Student: The target is a DUF2007 domain-containing protein from a Planctomycetota bacterium, possibly just one domain of it: MATDPNRPIVLTDYLTDIEARLLIGYLEDSEIPAFHGAIGGNSGWPVAGGYAQVIVRACDLERARIAMARMQSEPDPDEDFPGG

The starting binder is a nanobody: QVQLQESGGGLVQAGGSLRLSCAASRSIDDLPLINWYRQPPGMQRELVATITIFGVTNYADSVKGRFTISRDRARNTVYLQMNSLKPEDTGVYYCNAGSTDRETFIQYSYWGQGTQVTVSS

A model of the two together, with the target as the first chain:
Amino acid sequence: MATDPNRPIVLTDYLTDIEARLLIGYLEDSEIPAFHGAIGGNSGWPVAGGYAQVIVRACDLERARIAMARMQSEPDPDEDFPGG
Amino acid sequence: QVQLQESGGGLVQAGGSLRLSCAASRSIDDLPLINWYRQPPGMQRELVATITIFGVTNYADSVKGRFTISRDRARNTVYLQMNSLKPEDTGVYYCNAGSTDRETFIQYSYWGQGTQVTVSS
């Protein structure tokens, strides 16, 4: 079965609109085309703000996963500040 | 396929604390939404807490300030710390994860078996 490298792939789901917009901007700044997906089946979940999807091309999936993981990195709480 | 296994439930006096654990069979970095629900006796299952892939948390009003959801990526586990427990917190607590098949866009919901929490007065 031939596999289209440009076929749409869900990178992640269950985002708020704000989270999706931020992720898409980050990916596009990294030259990875990204798209806001239609919100599919609704589980009736109003918490965490939504059900936005972020969609990428299949050929970009690995790069997009790496970029998303960097965006998820927690800040270092032990910044070297005098005092405290 | 994702398997979720809850643990940490039990019998506790009012005012006490419990920590529930939800261990996932797949990396929780691939589970964009993880939730805790509870089902009080004879009532509908209700949402208690949620955590998104970016760490944004949300809580039912009845548990705010008392319950904390967190994740431990190294142990592939999500926790629910429950403090200042009340008899109305009694119920079966379920871990729930939402995921979407990357290729087919089909959304799946995975449930654990539940763990009983009983808060006596």
């Amino acid at each position: 079965m031939a596999t289209d490298p440009n076929r749409p792939i869900v990178l992640t789901d269950y985002l708020t609109d704000i989270e999706a917009r931020l992720l898409i901007g980050y990916l596009e700044d990294s030259e990875i085309p990204a798209f806001h997906g239609a919100i599919g089946g609704n589980s009736g979940w109003p918490v965490a703000g939504g059900y936005a999807q972020v969609i990428v091309r299949a050929c970009d999936l690995e790069r997009a996963r790496i970029a998303m993981a960097r965006m998820q990195s927690e800040p270092d709480p032990d910044e070297d500040f005098p005092g405290g | 396929q994702v398997q979720l296994q809850e643990s940490g439930g039990g019998l506790v006096q009012a005012g006490g604390s419990l920590r529930l654990s939800c261990a996932a069979s797949r990396s929780i970095d691939d589970l964009p939404l993880i939730n805790w629900y509870r089902q009080p006796p004879g009532m509908q299952r209700e949402l208690v807490a949620t955590i998104t892939i970016f760490g944004v948390t949300n809580y039912a009003d009845s548990v705010k300030g008392r319950f904390t959801i967190s994740r431990d990526r190294a142990r592939n586990t999500v926790y629910l710390q429950m403090n200042s427990l009340k008899p109305e917190d009694t119920g079966v607590y379920y871990c729930n994860a939402g995921s979407t098949d990357r290729e087919t866009f089909i959304q799946y919901s995975y449930w654990g078996q539940g763990t009983q929490v009983t808060v006596s007065s």

Where do they meet?

Tutor: The site spans target strands carrying Val10, Asp13, Tyr14 and Tyr51, helices carrying Glu19, Leu23, Met68 and Gln72, and a loop around Trp45. Numbering is sequential along each chain, with no antibody scheme. All structures and outcomes here are predicted rather than measured.

Student: What does p.Gly98Arg do in the binder's CDR3?

Tutor: It ranks better than the start and becomes the baseline. Glycine only grazes the target's Tyr14, whereas arginine lies against it. The long side chain probably covers ring surface that glycine cannot reach.

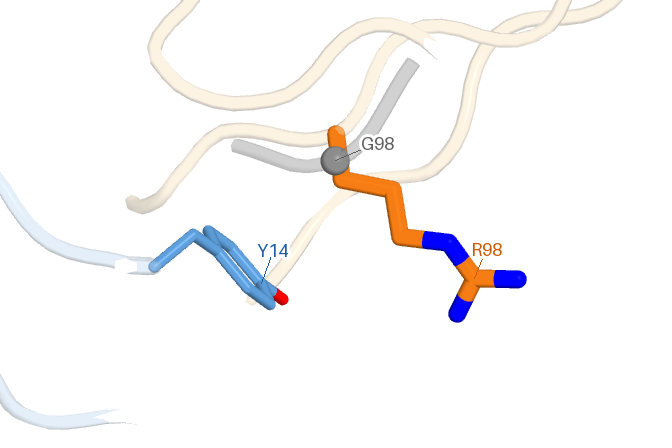
The binder's p.Gly98Arg beside Tyr14, with the old side chain gray, the new one orange and target residues blue. In every panel, a dashed line is a polar contact in that particular model; the text goes by what most predictions agree on, which may be fewer bonds.

Student: And p.Thr52Tyr in CDR2?

Tutor: Predicted affinity decreases. Threonine hydrogen-bonds to the target's Glu19, while tyrosine reaches instead to the backbone of target Ala48 and Gly49. Neighbouring contacts rearrange too, and the new bonds apparently do not repay the losses.

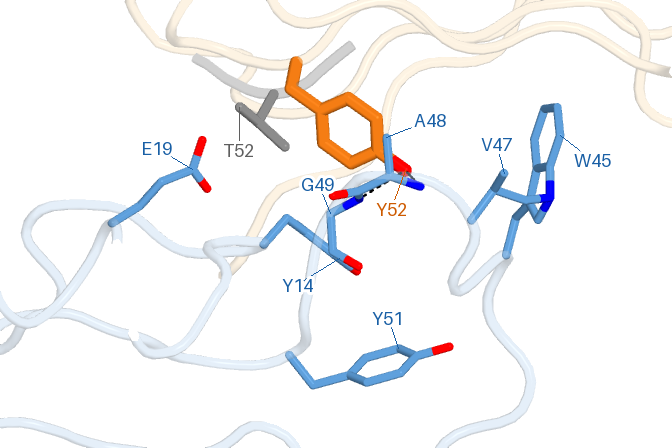
p.Thr52Tyr with target Glu19, Ala48 and Gly49.

Student: What about p.Asn58Lys/p.Asp101Ser, in CDR2 and CDR3?

Tutor: The pair ranks worse. Binder residue 58 moves from the target's Pro46 to Trp45, and residue 101 merely brushes target Val10 either way. These contacts explain little, and neither replacement can be blamed alone.

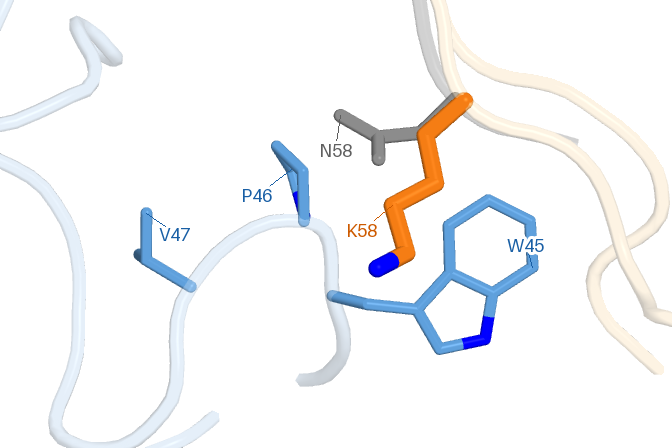
p.Asn58Lys with target Trp45, Pro46 and Val47.

Student: How does p.Ile53Leu fare in CDR2?

Tutor: It is predicted to be neutral, so isoleucine stays. Its backbone hydrogen bond to the target's Gln72 gives way to faint contact with Thr12 and Gln72, suggesting that this bond contributes little.

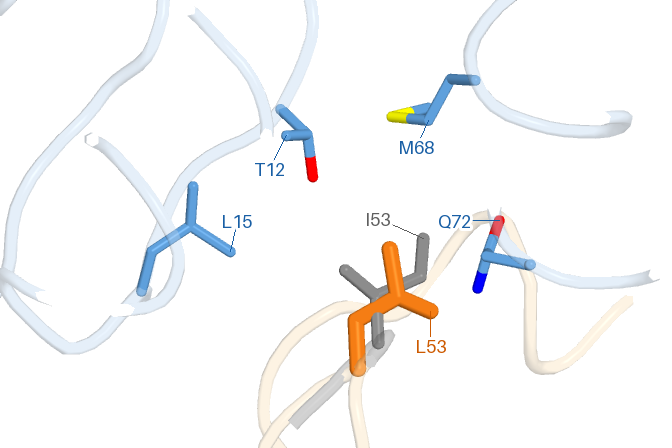
p.Ile53Leu with target Thr12 and Gln72.

Student: And next door, p.Phe54Ser?

Tutor: Computed binding goes down sharply. Phenylalanine nestles among the target's Leu15, Glu19, Leu23, Met68, Met71 and Gln72. Serine offers only a hydrogen bond to Glu19, the pose shifts, and binder Thr52 and Ile53 lose their hydrogen bonds. The ring seems to anchor CDR2 in a largely hydrophobic patch.

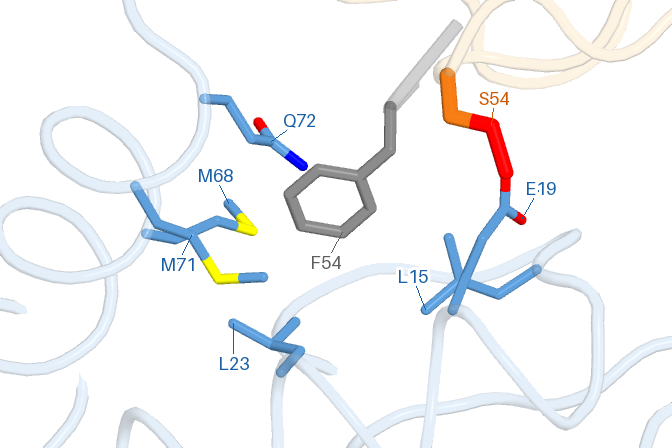
p.Phe54Ser with target Leu15, Glu19, Leu23 and Met68.

Student: What happens with p.Thr52Arg/p.Gln107Arg, in CDR2 and CDR3?

Tutor: Predicted affinity increases, and both join Arg98 in the baseline. Arg52 turns threonine's hydrogen bond with target Glu19 into a salt bridge, bonds to the Tyr14 backbone and rests on Tyr51.

Gln107 hardly reaches Tyr14 in the previous baseline. Arg107 lies against it, forms a salt bridge with target Asp13 and bonds to the backbone of Gly40 and Tyr51. Arginine's positive tip suits carboxylates and backbone oxygens, though this trial cannot divide the credit.

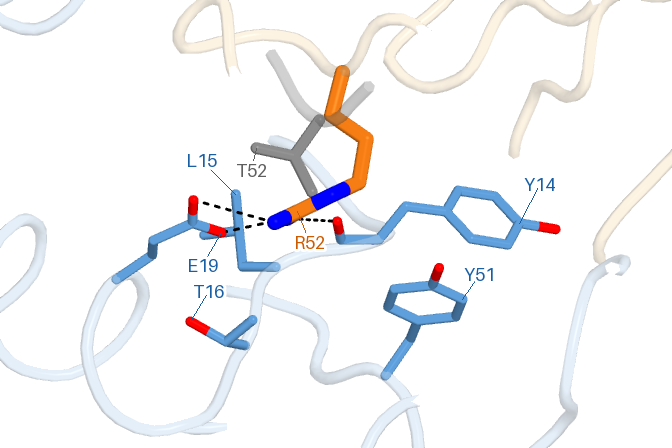
p.Thr52Arg with target Tyr14, Glu19 and Tyr51.

Student: From that baseline, what does p.Arg52Ile do?

Tutor: It ranks far worse. The salt bridge, backbone bond and Tyr51 contact disappear, leaving slight contact with target Glu19, and the binder's framework rearranges around target Trp45. A hydrophobic side chain is probably a poor neighbour for the carboxylate.

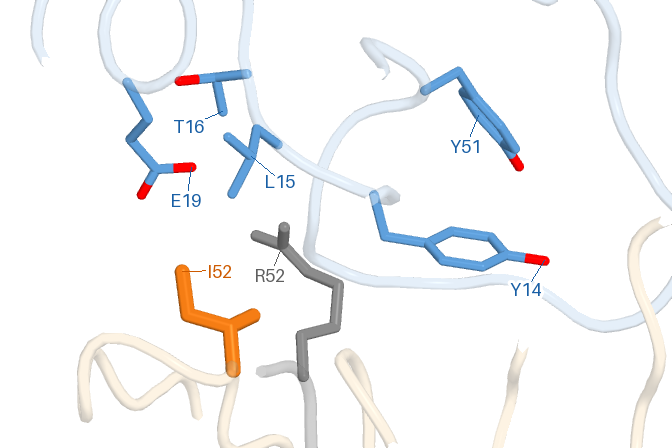
p.Arg52Ile with target Tyr14, Glu19 and Tyr51.

Student: And p.Asp30Lys/p.Phe54Trp, in CDR1 and CDR2?

Tutor: Together they are predicted to be strongly deleterious. Asp30's salt bridge with target Arg65 is gone, and lysine finds no lasting partner. Tryptophan touches target Leu23, Met71 and Gln72 but loses Leu15, Glu19 and Met68. The charge reversal, the bulkier ring or both could be responsible.

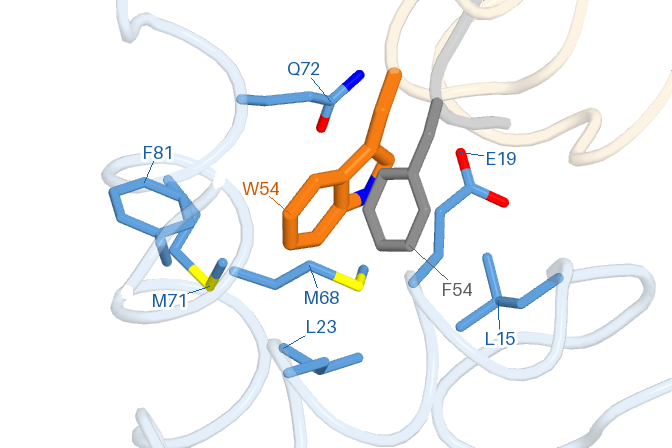
p.Phe54Trp with target Leu15, Leu23, Met68 and Met71.

Student: What if the starting residue returns, with p.Arg52Thr?

Tutor: Computed binding goes down. Threonine now only skims target Glu19 and replaces none of arginine's bonds. Since Arg107 is still present, this supports a contribution from Arg52 itself, plausibly through its reach and charge.

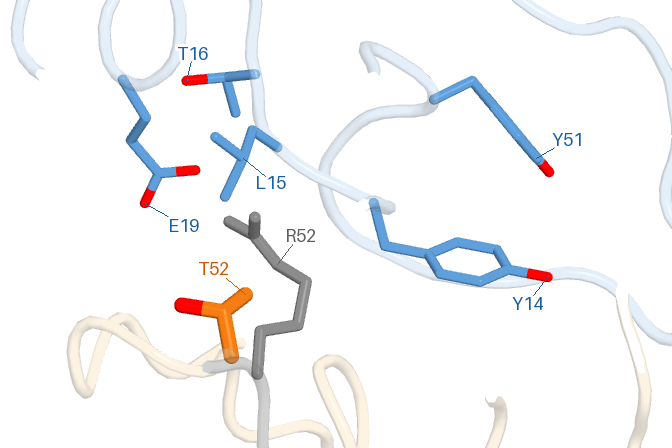
p.Arg52Thr with target Tyr14, Glu19 and Tyr51.

Student: How about p.Leu33Thr in CDR1?

Tutor: That ranks worse. Leucine sits against the target's Tyr14, which the shorter, more polar threonine scarcely reaches. Binder Arg52 also loses its bond to that residue's backbone. Hydrophobic cover for the ring appears useful.

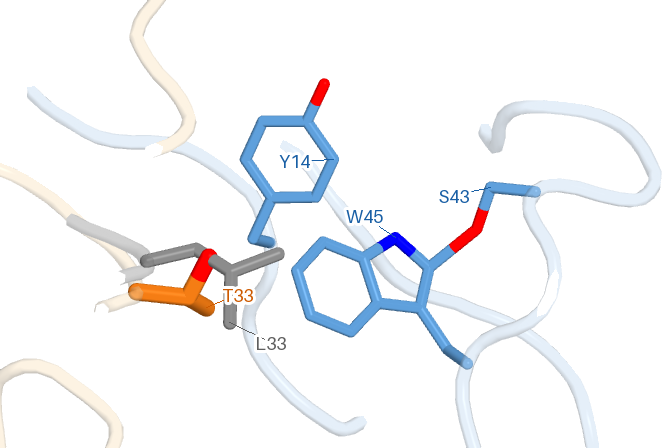
p.Leu33Thr with target Tyr14, Ser43 and Trp45.

Student: And p.Pro32Ile/p.Tyr59Pro, in CDR1 and CDR2?

Tutor: Predicted affinity is about unchanged, and the baseline stays. Isoleucine keeps proline's contacts with target Asp13 and Tyr14 and adds Thr12, while residue 59 loses a marginal contact with target Trp45. Both positions may be tolerant, or their effects may cancel.

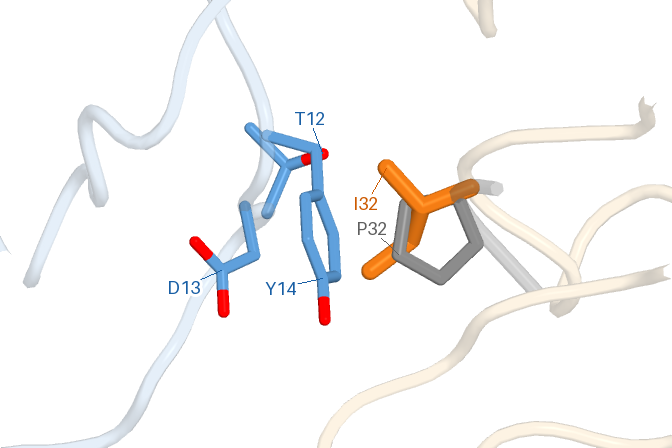
p.Pro32Ile with target Thr12, Asp13 and Tyr14.

Student: What comes of p.Phe54Tyr/p.Glu103Asp, in CDR2 and CDR3?

Tutor: The combination is predicted to be deleterious. Tyrosine hydrogen-bonds to the backbone of target Met68 but gives up phenylalanine's nonpolar contact with Leu23 and Met68. Aspartate keeps glutamate's salt bridge with target Arg7 but no longer touches Ile9. Either loss of packing could matter.

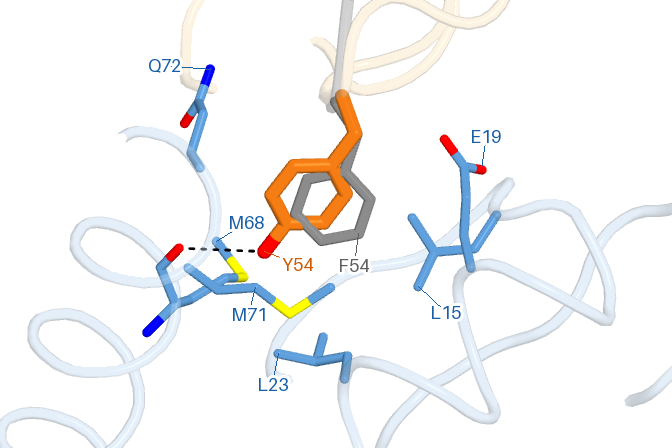
p.Phe54Tyr with target Leu15, Leu23 and Met68.

Student: And p.Asn58Asp in CDR2?

Tutor: It ranks about the same and is not kept. Contact moves from the target's Trp45 to Pro46. Binder Arg52 also loses its bond to the target's Tyr14 backbone, so that bond alone is unlikely to explain arginine's value.

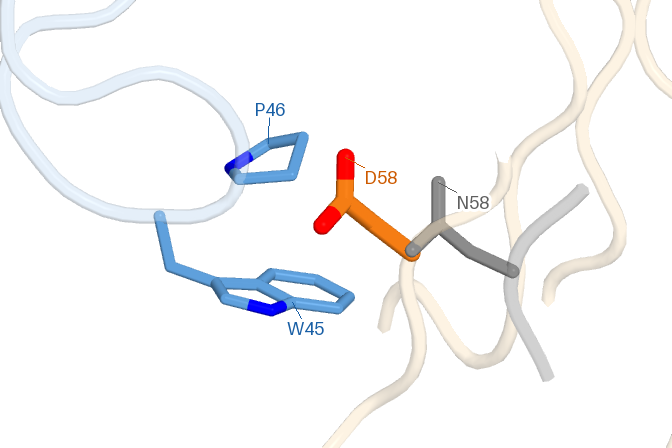
p.Asn58Asp with target Trp45 and Pro46.

Student: What about p.Arg102Tyr/p.Arg107Asn, both in CDR3?

Tutor: Predicted affinity decreases greatly. Tyr102 keeps the contacts with target Ile9 and Leu61 and the backbone pairing with Val10, but lacks arginine's side-chain bonds to the Val10 and Leu11 backbone. Asn107 loses the Asp13 salt bridge and the backbone bonds, barely reaching Tyr14. This trial alone cannot separate the costs.

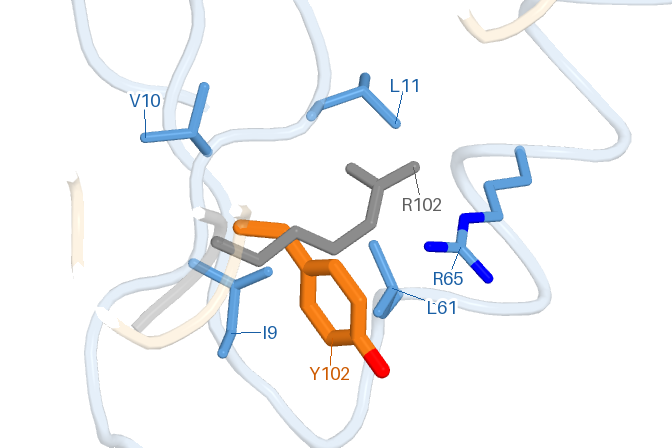
p.Arg102Tyr with target Ile9, Val10, Leu11 and Leu61.

Student: How does p.Thr100Arg do in the same loop?

Tutor: It ranks far worse. Threonine touches target Val10 and hydrogen-bonds to Asp13. Arginine keeps the Val10 contact, forms a salt bridge with Asp13 and bonds to Gln53, so its contacts do not explain the result. It might crowd binder Arg107, which already pairs with Asp13.

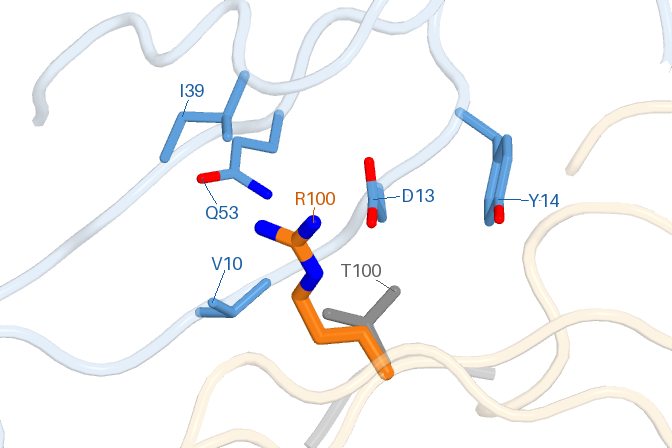
p.Thr100Arg with target Val10, Asp13 and Gln53.

Student: And p.Arg107Tyr?

Tutor: Computed binding goes down. Tyrosine lies against target Tyr14, Gly40 and Gly41, but the Asp13 salt bridge and the backbone bonds vanish. Filling the space seems insufficient without arginine's polar interactions.

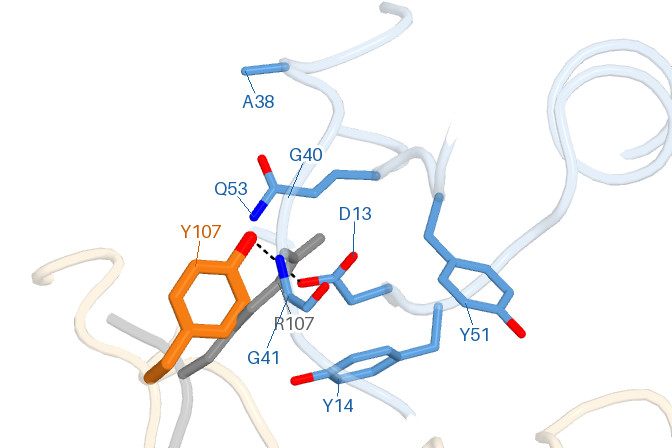
p.Arg107Tyr with target Asp13, Tyr14, Gly40 and Gly41.

Student: What does p.Arg107Pro do?

Tutor: It is predicted to be deleterious. Proline has neither charge nor a hydrogen-bond donor, and retains only a trace of contact with target Tyr14. As with tyrosine, binder Thr100 also stops resting against target Asp13.

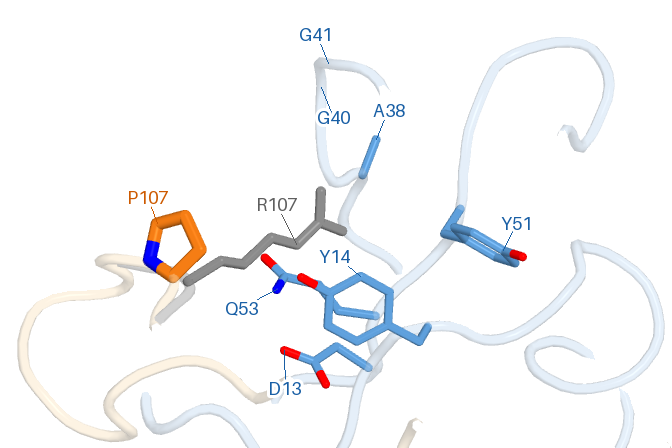
p.Arg107Pro with target Asp13, Tyr14 and Tyr51.

Student: And p.Arg107Gly?

Tutor: It ranks worse. Glycine makes no persistent target contact, and binder Thr100 loses touch with target Val10. Aromatic, rigid and minimal residues all fall short here, which points to arginine's salt bridge and hydrogen bonds as the advantage.

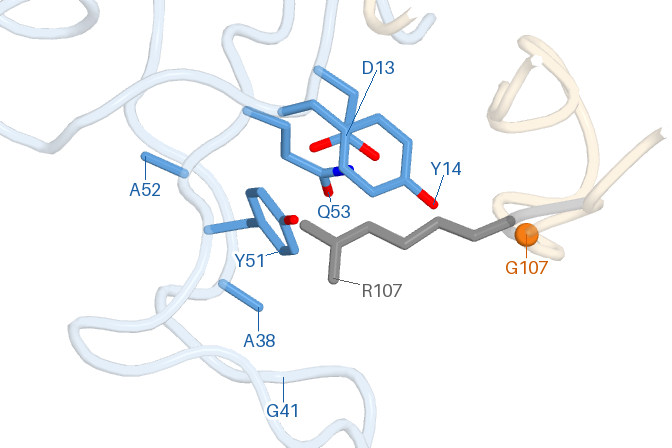
p.Arg107Gly with target Asp13, Tyr14 and Tyr51.

Student: What about p.Arg102Tyr by itself?

Tutor: Predicted affinity decreases. The side-chain bonds to the backbone of target Val10 and Leu11 are lost again, and they apparently outweigh any repulsion between Arg102 and the nearby target Arg65. The drop is smaller than with p.Arg102Tyr/p.Arg107Asn, suggesting that asparagine adds its own cost.

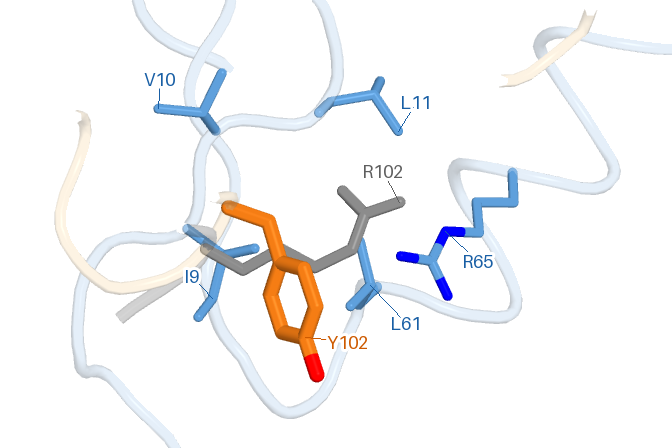
p.Arg102Tyr with target Val10, Leu11 and Arg65.

Student: Which design is best overall?

Tutor: The one carrying p.Thr52Arg/p.Gly98Arg/p.Gln107Arg. It ranks far better than the start, and its predicted interface is moderately confident.

Its sequence is: QVQLQESGGGLVQAGGSLRLSCAASRSIDDLPLINWYRQPPGMQRELVATIRIFGVTNYADSVKGRFTISRDRARNTVYLQMNSLKPEDTGVYYCNARSTDRETFIRYSYWGQGTQVTVSS

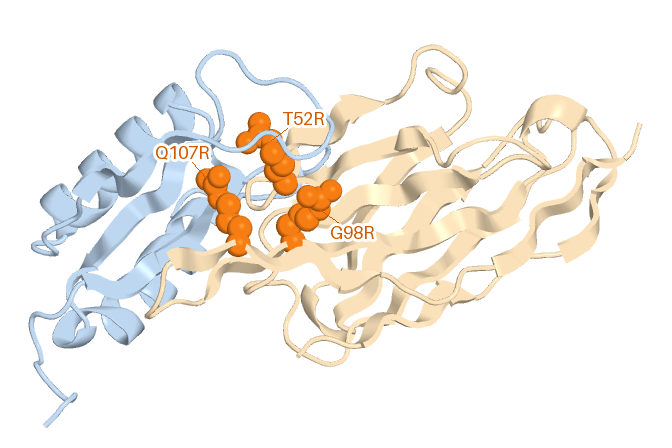
The whole final complex, with the target pale blue, the binder pale orange and side chains that differ from the start as orange spheres.

Student: So what does this target want from a binder?

Tutor: The predictions favor arginine at binder positions 52 and 107, pairing with target Glu19 and Asp13, and at 102, bonding to the backbone of Val10 and Leu11. They favor covering target Tyr14 with Leu33 and Arg98, and filling the patch around target Leu15, Leu23 and Met68 with Phe54. Binder Asp30 and Glu103 meet target Arg65 and Arg7, though neither is tested alone.

Leucine at binder position 53 and aspartate at 58 appear tolerated. The predictions argue against a small polar residue at 33 or 54, and less firmly against larger rings at 54, which appear only in paired replacements. They also disfavor uncharged substitutes for the arginines at 52, 102 and 107. Positive charge needs the right place, however: beside target Asp13, they favor keeping the small Thr100 over adding another arginine.